# Designing a minibinder for a DUF6455 protein

How does a small helical protein grip a surface that is partly oily and partly charged? Nonpolar groups favor burial, while charges are costly to bury without a partner. This site, on a DUF6455 domain-containing protein from Rhodobacterales, presents both kinds of chemistry. The structures here are models, so every effect on binding is a prediction rather than a measurement.

Target sequence: MTLATSAYTAPLGNPALHFELTRLAAANMGVCMSTAMASGALGVKDHADMITRCRSCPFAQACMEALAEGQVPAECGNRSLLYGLAG

Starting binder, 75 residues: MKEELLKEMDSLIEIGEELLEKNKNRPKKQEMIKEKIERVEEMRVYFKNIDASDEEVEEFIEMVREVKESLKELA

This is the structural model for those sequences.
Amino acid sequence: MTLATSAYTAPLGNPALHFELTRLAAANMGVCMSTAMASGALGVKDHADMITRCRSCPFAQACMEALAEGQVPAECGNRSLLYGLAG
Amino acid sequence: MKEELLKEMDSLIEIGEELLEKNKNRPKKQEMIKEKIERVEEMRVYFKNIDASDEEVEEFIEMVREVKESLKELA
Repeated sequence: MTLATSAYTAPLGNPALHFELTRLAAANMGVCMSTAMASGALGVKDHADMITRCRSCPFAQACMEALAEGQVPAECGNRSLLYGLAG
Repeated sequence: MKEELLKEMDSLIEIGEELLEKNKNRPKKQEMIKEKIERVEEMRVYFKNIDASDEEVEEFIEMVREVKESLKELA
């Protein structure tokens, strides 16, 4: 079957891993997500969407390496949202 | 299982907040405890908002255990 939908329906990445990757990306940009949610700057749905977006990212291994060095990859789908939260 | 894990997360947040008060005069330890509290708070928000499979719930259970051990080390 060539529905190509198998690529579009591929399992999302590990939710625990990508939760941590999203936290590290935020921290590397100076963002505490719990503070942002408490202030209303980050919605609860937007928070969940960030992590889900991270779970669909094909670059998790490279991202982990960059985050360990204090950087957020340019390819990170959450970079622009985090930049806005950082101010 | 989901409801029980959410209650466990709430319990850890309460424990962490008590540890913050007990360690008011130890700023390095407070910073470490705050990080654990923030981690559990953010985890709870995410976990509550997804429809996790049983396998995925097990992964969150392991993360909660890790935080619990970390808080015990900070106690």

The binder meets the target with its second and third helices. Each trial makes replacements in the baseline, the best design so far, and is compared with it.

1. What happens with E38Y and E42A? The pair is predicted to destabilize the complex, so the baseline stays. On helix 2, binder E42 lies against target F19, forms a salt bridge with target R23 and hydrogen-bonds to target S34. Alanine can make neither polar interaction. Binder Y38 trades target C32 for S34 and A38, and the whole binder shifts.

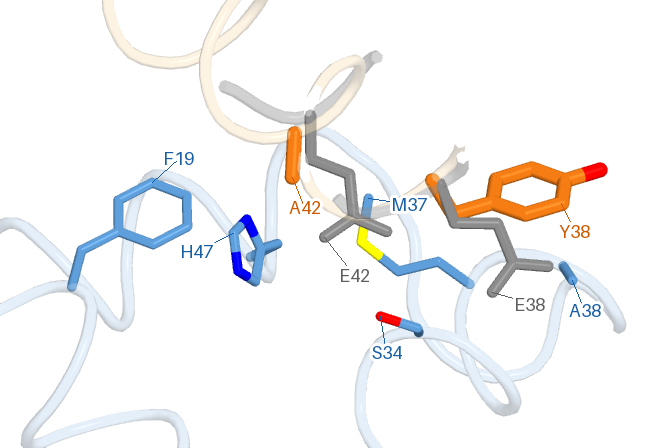
E42A and E38Y near target F19, S34, M37 and A38, with the old binder laid onto the new pose; old side chains are gray, new ones orange and target residues blue. Each close-up shows one of several predicted models, with close polar atoms joined by dashes; the text follows the consensus of the predictions, so the two can differ.

2. How do E42M, E56Q and F60V fare? Predicted stability falls, and none is kept. Binder M42 reaches target M37 and H47 but gives up glutamate's polar bonds, suggesting that nonpolar contact is an incomplete substitute. On helix 3, Q56 turns a salt bridge with target R55 into a hydrogen bond, while V60 still touches target P15.

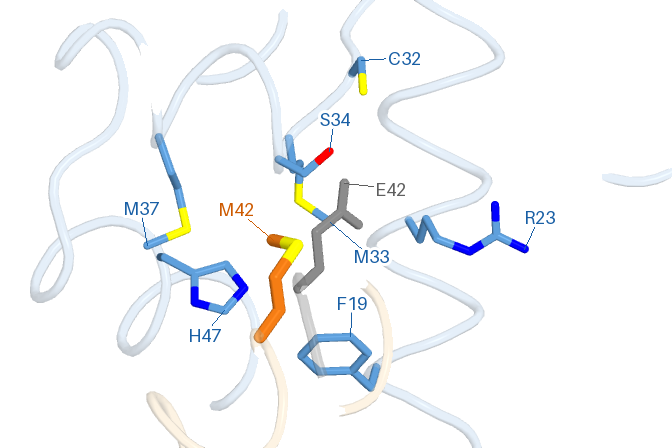
E42M among target F19, R23, M33, S34, M37 and H47.

3. What about V45A with N49M? Together they are predicted to stabilize the complex, and both enter the baseline. Binder A45 keeps target M37 but lets go of V44 and H47. One helical turn along, N49 only grazed the target, whereas M49 rests against target K45 and A48. Its long, flexible side chain may suit this largely nonpolar patch, though either replacement could be responsible.

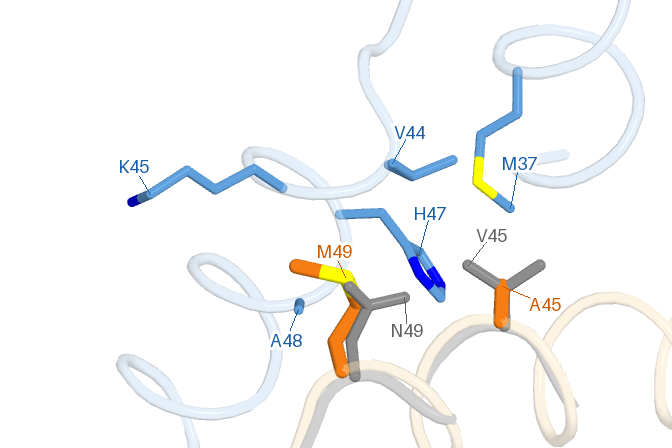
V45A and N49M beside target M37, V44, K45, H47 and A48.

4. Where do E35D, R39H and F47L lead? They lead to a new baseline, predicted to form a more stable complex. Binder D35 retains the salt bridge to target R23 and adds a hydrogen bond through its own backbone. H39 hydrogen-bonds to target E20 in place of arginine's salt bridge, and still covers target F19. Binder position 47 has no lasting contact before or after. The credit cannot be divided among them.

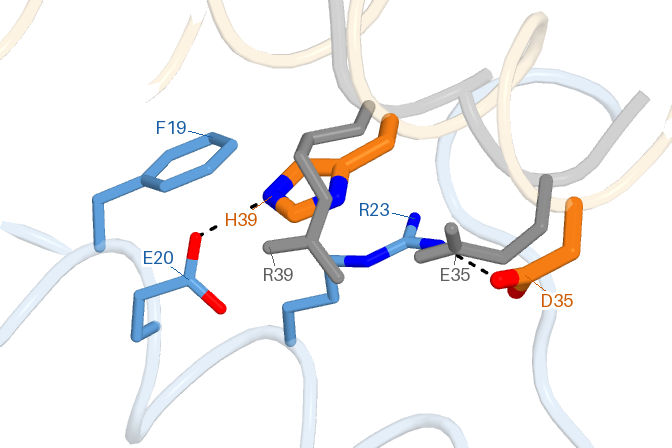
R39H and E35D with target F19, E20 and R23.

5. What is the effect of E38D, E42P and M43Q? The models predict a large destabilization, and the set is dropped. Binder P42 loses the salt bridge to target R23 and the hydrogen bonds to the backbone of target M33 and S34. Proline also tends to disrupt helices. Binder D38 loses target C32, Q43 stays against target F19, and the unchanged D35 parts from target R23.

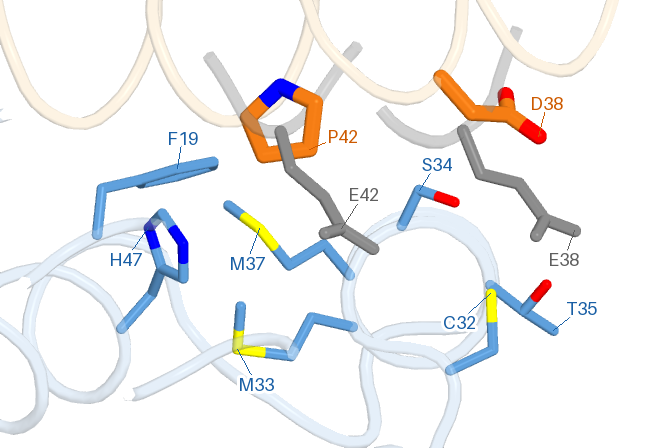
E42P and E38D near target F19, C32, M33 and S34.

6. How does the complex respond to H39L and E42Y? It is predicted to be much less stable, leaving the baseline as it was. Binder L39 cannot hydrogen-bond to target E20 and only brushes F19. Y42 lies against target M37 and H47, without glutamate's polar bonds. The binder moves, plausibly because both positions have lost their polar partners.

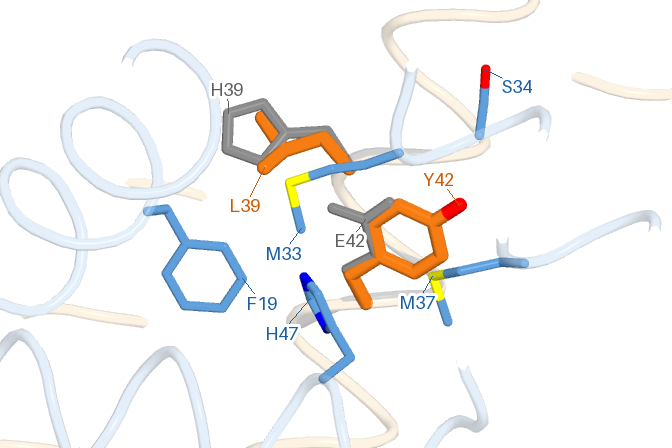
E42Y and H39L near target F19, S34, M37 and H47, with the old binder laid onto the new pose.

7. What do H39K, A52L and M63I do? This trio is predicted to stabilize the complex and is carried forward. Binder K39 restores a salt bridge with target E20 while lying along F19 and R23, which may offset having the positive R23 so close. L52, in a binder loop, just reaches target R55. I63 keeps methionine's contacts with target A16, F19 and E20, and binder E56 regains its salt bridge to target R55.

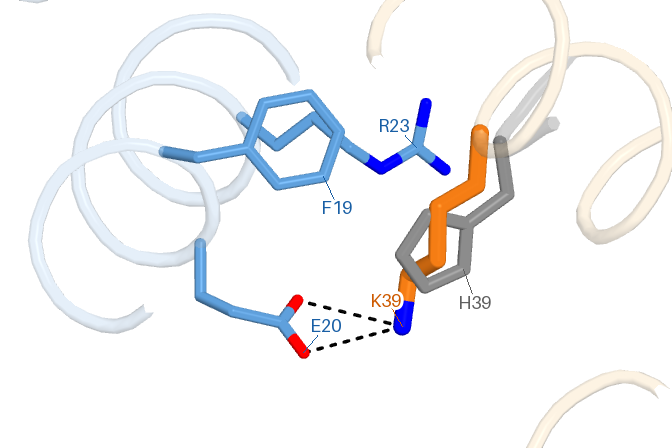
H39K beside target F19, E20 and R23.

8. And E41P, E42K and F60E? A severe predicted destabilization rules them out. The variant has no reliable modeled placement, so explanations rest on the old contacts. Lysine would put a positive charge where binder E42 paired with target R23. Glutamate would bring charge to the nonpolar target P15, A16 and F19, which binder F60 covered. Proline at the peripheral binder position 41 could distort helix 2.

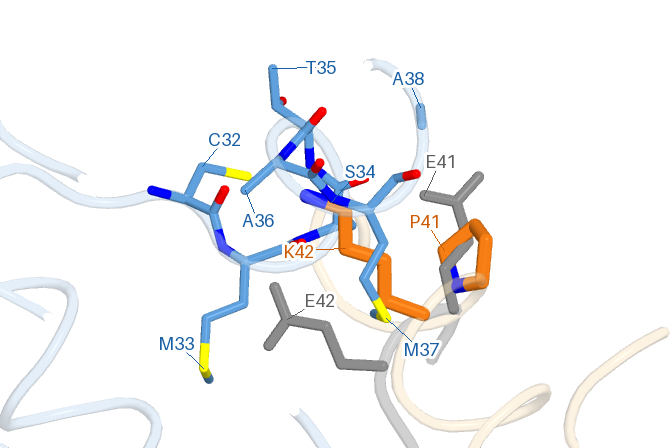
E42K and E41P near target C32, M33, S34 and M37, with the variant laid onto the earlier design's pose.

9. What comes of E59N with F60V? These are predicted to destabilize the complex sharply, and neither is kept. Binder N59 still touches target N14 but loses glutamate's hydrogen bond to it. V60 makes no lasting contact where phenylalanine spanned target P15, A16 and F19, probably because valine is too short to fill that space.

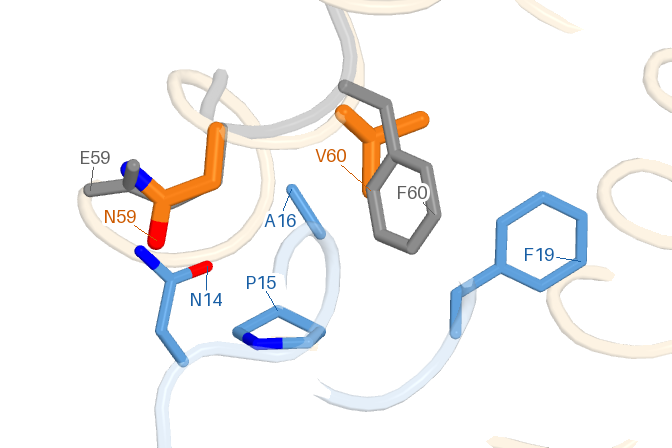
E59N and F60V facing target N14, P15, A16 and F19.

10. How do E42Y and F60L compare with the baseline? The predicted complex is far less stable, so the baseline holds. The models settle on no dependable arrangement. Tyrosine lacks the charge that binder E42 offered target R23, and leucine lacks the broad ring that F60 laid against target F19. Either loss could matter.

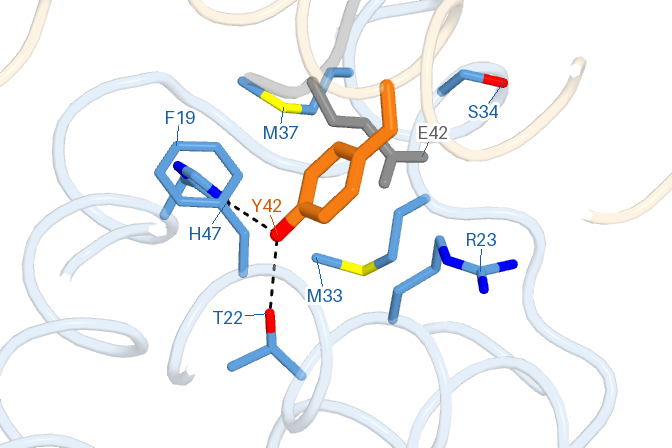
E42Y with target F19, R23, M33, S34 and H47.

11. What follows from E42S, M49V and E59N? They are predicted to destabilize the complex and are set aside. Binder S42 keeps only target F19: although polar, serine is uncharged and seems too short to reach glutamate's partners. V49 retains target V44 and A48 but loses K45, and N59 lacks the hydrogen bond to target N14.

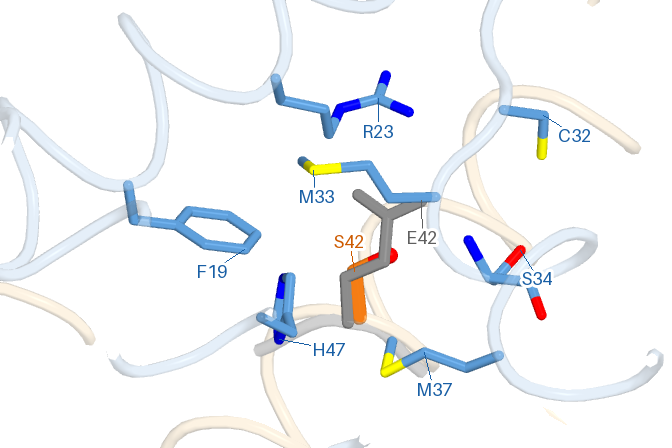
E42S near target F19, R23, M33 and S34.

12. What about S11I, K36Q and I50V? Predicted stability is essentially unchanged, and they are not adopted. Binder positions 11 and 36 have no persistent target contact with either residue. In the binder loop, position 50 swaps a glancing touch on target T52 for one on A48, so little changes at the interface.

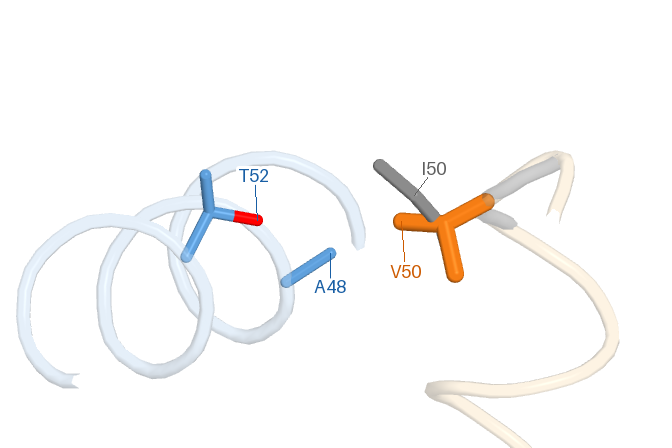
I50V near target A48 and T52.

13. What results from E3R and E38D? The pair is predicted to stabilize the complex and becomes part of the baseline. The shorter binder D38 touches target S34 as well as C32, and binder I50 settles against target A48. R3, on helix 1, makes no lasting target contact. These modest differences do not fully explain the gain. E38D also appeared in trial 5, where its companions may have masked any benefit.

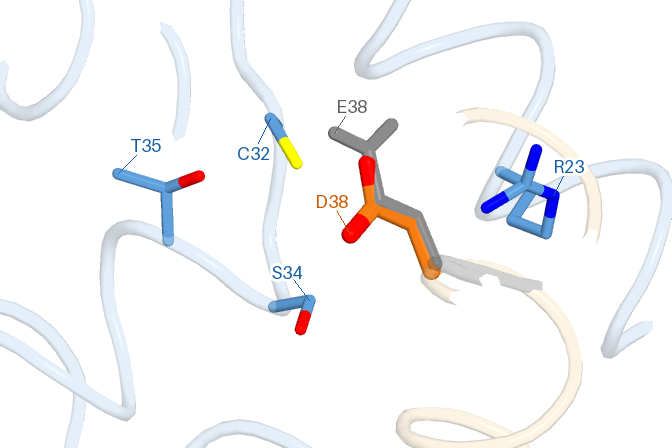
E38D beside target R23, C32, S34 and T35.

14. How do Y46R and I50R behave? Strong destabilization is predicted, with no trustworthy placement of the binder, and both are discarded. Binder Y46 had rested against target A48 and I51, and binder I50 against target A48. Arginines probably suit that nonpolar surface poorly, particularly with the positive target K45 and R55 nearby.

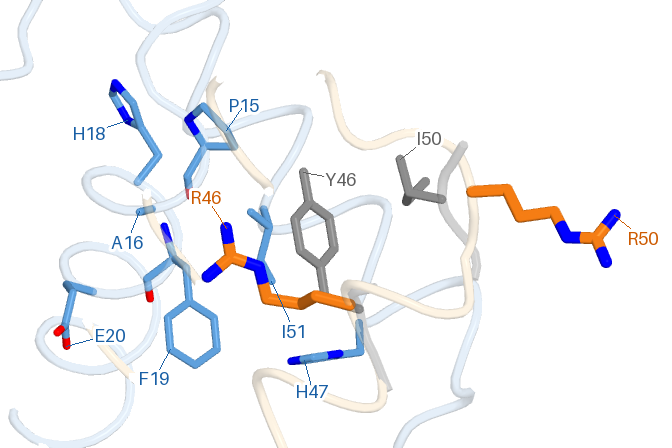
Y46R and I50R with target P15, F19, H47 and I51, the variant laid onto the earlier design's pose.

15. What happens with E59G, E69N and S70A? They are predicted to leave the complex about as stable as before, and the baseline stands. Binder positions 69 and 70 make no sustained target contact. G59 gives up the hydrogen bond to target N14 and only skims A16. That bond therefore looks dispensable, which points toward F60V as the larger problem in trial 9.

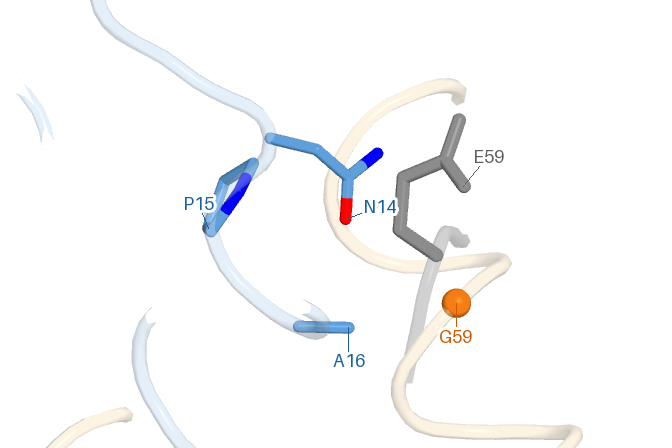
E59G near target N14, P15 and A16.

16. Where do L52M and E56N leave things? The complex is destabilized in the prediction, so neither is retained. Binder M52 gains contact with target P15. N56 still touches that proline but loses the salt bridge to target R55, which the added nonpolar contact may not repay.

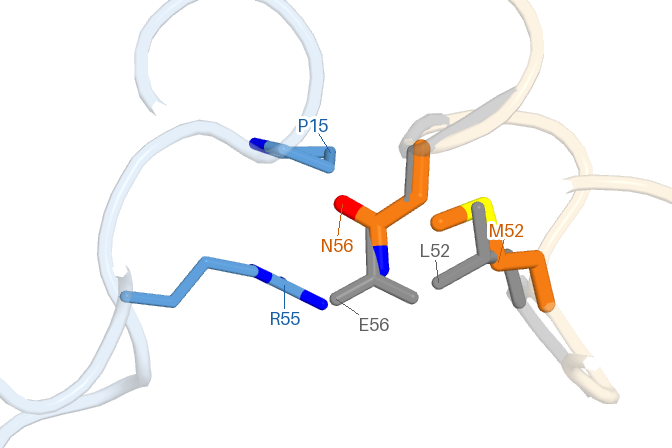
E56N and L52M beside target P15 and R55.

The best design overall comes from trial 13. It carries E3R, E35D, E38D, R39K (by way of histidine), V45A, F47L, N49M, A52L and M63I. Its complex is predicted to be far more stable than the starting one, with a confidently modeled interface.

Final binder: MKRELLKEMDSLIEIGEELLEKNKNRPKKQEMIKDKIDKVEEMRAYLKMIDLSDEEVEEFIEIVREVKESLKELA

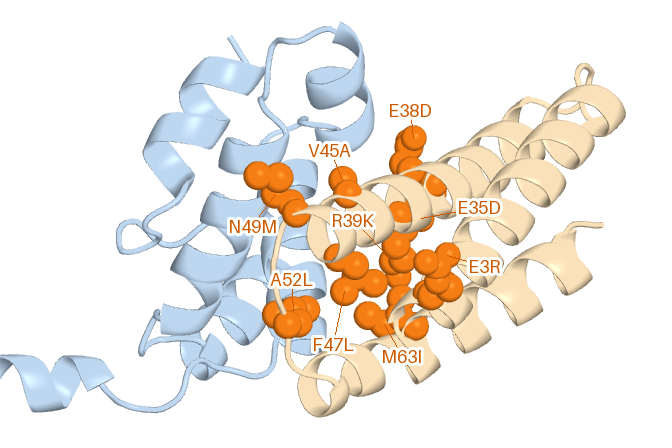
The whole final complex, with the target pale blue, the binder pale orange and side chains that differ from the start as orange spheres.

So what does this target want? The predictions most consistently favor glutamate at binder position 42, where it pairs with target R23 and hydrogen-bonds to the backbone of target M33 and S34. Every variant lacking it fared worse, though each carried other replacements too. Around it, the favored design has aspartates at 35 and 38, lysine at 39 for target E20, and glutamate at 56 for target R55.

The nonpolar surfaces appear to want well-fitted cover. Binder F60 and I63 serve the patch around target A16 and F19, with binder M43 also against F19. A small A45 meets target M37, while binder Y46, M49 and I50 surround target A48. Position 59 looks more forgiving.

The predictions argue against proline in helix 2, a smaller or charged residue at 60, arginines at 46 and 50, and giving up the charge at 42 or 56 for extra nonpolar contact.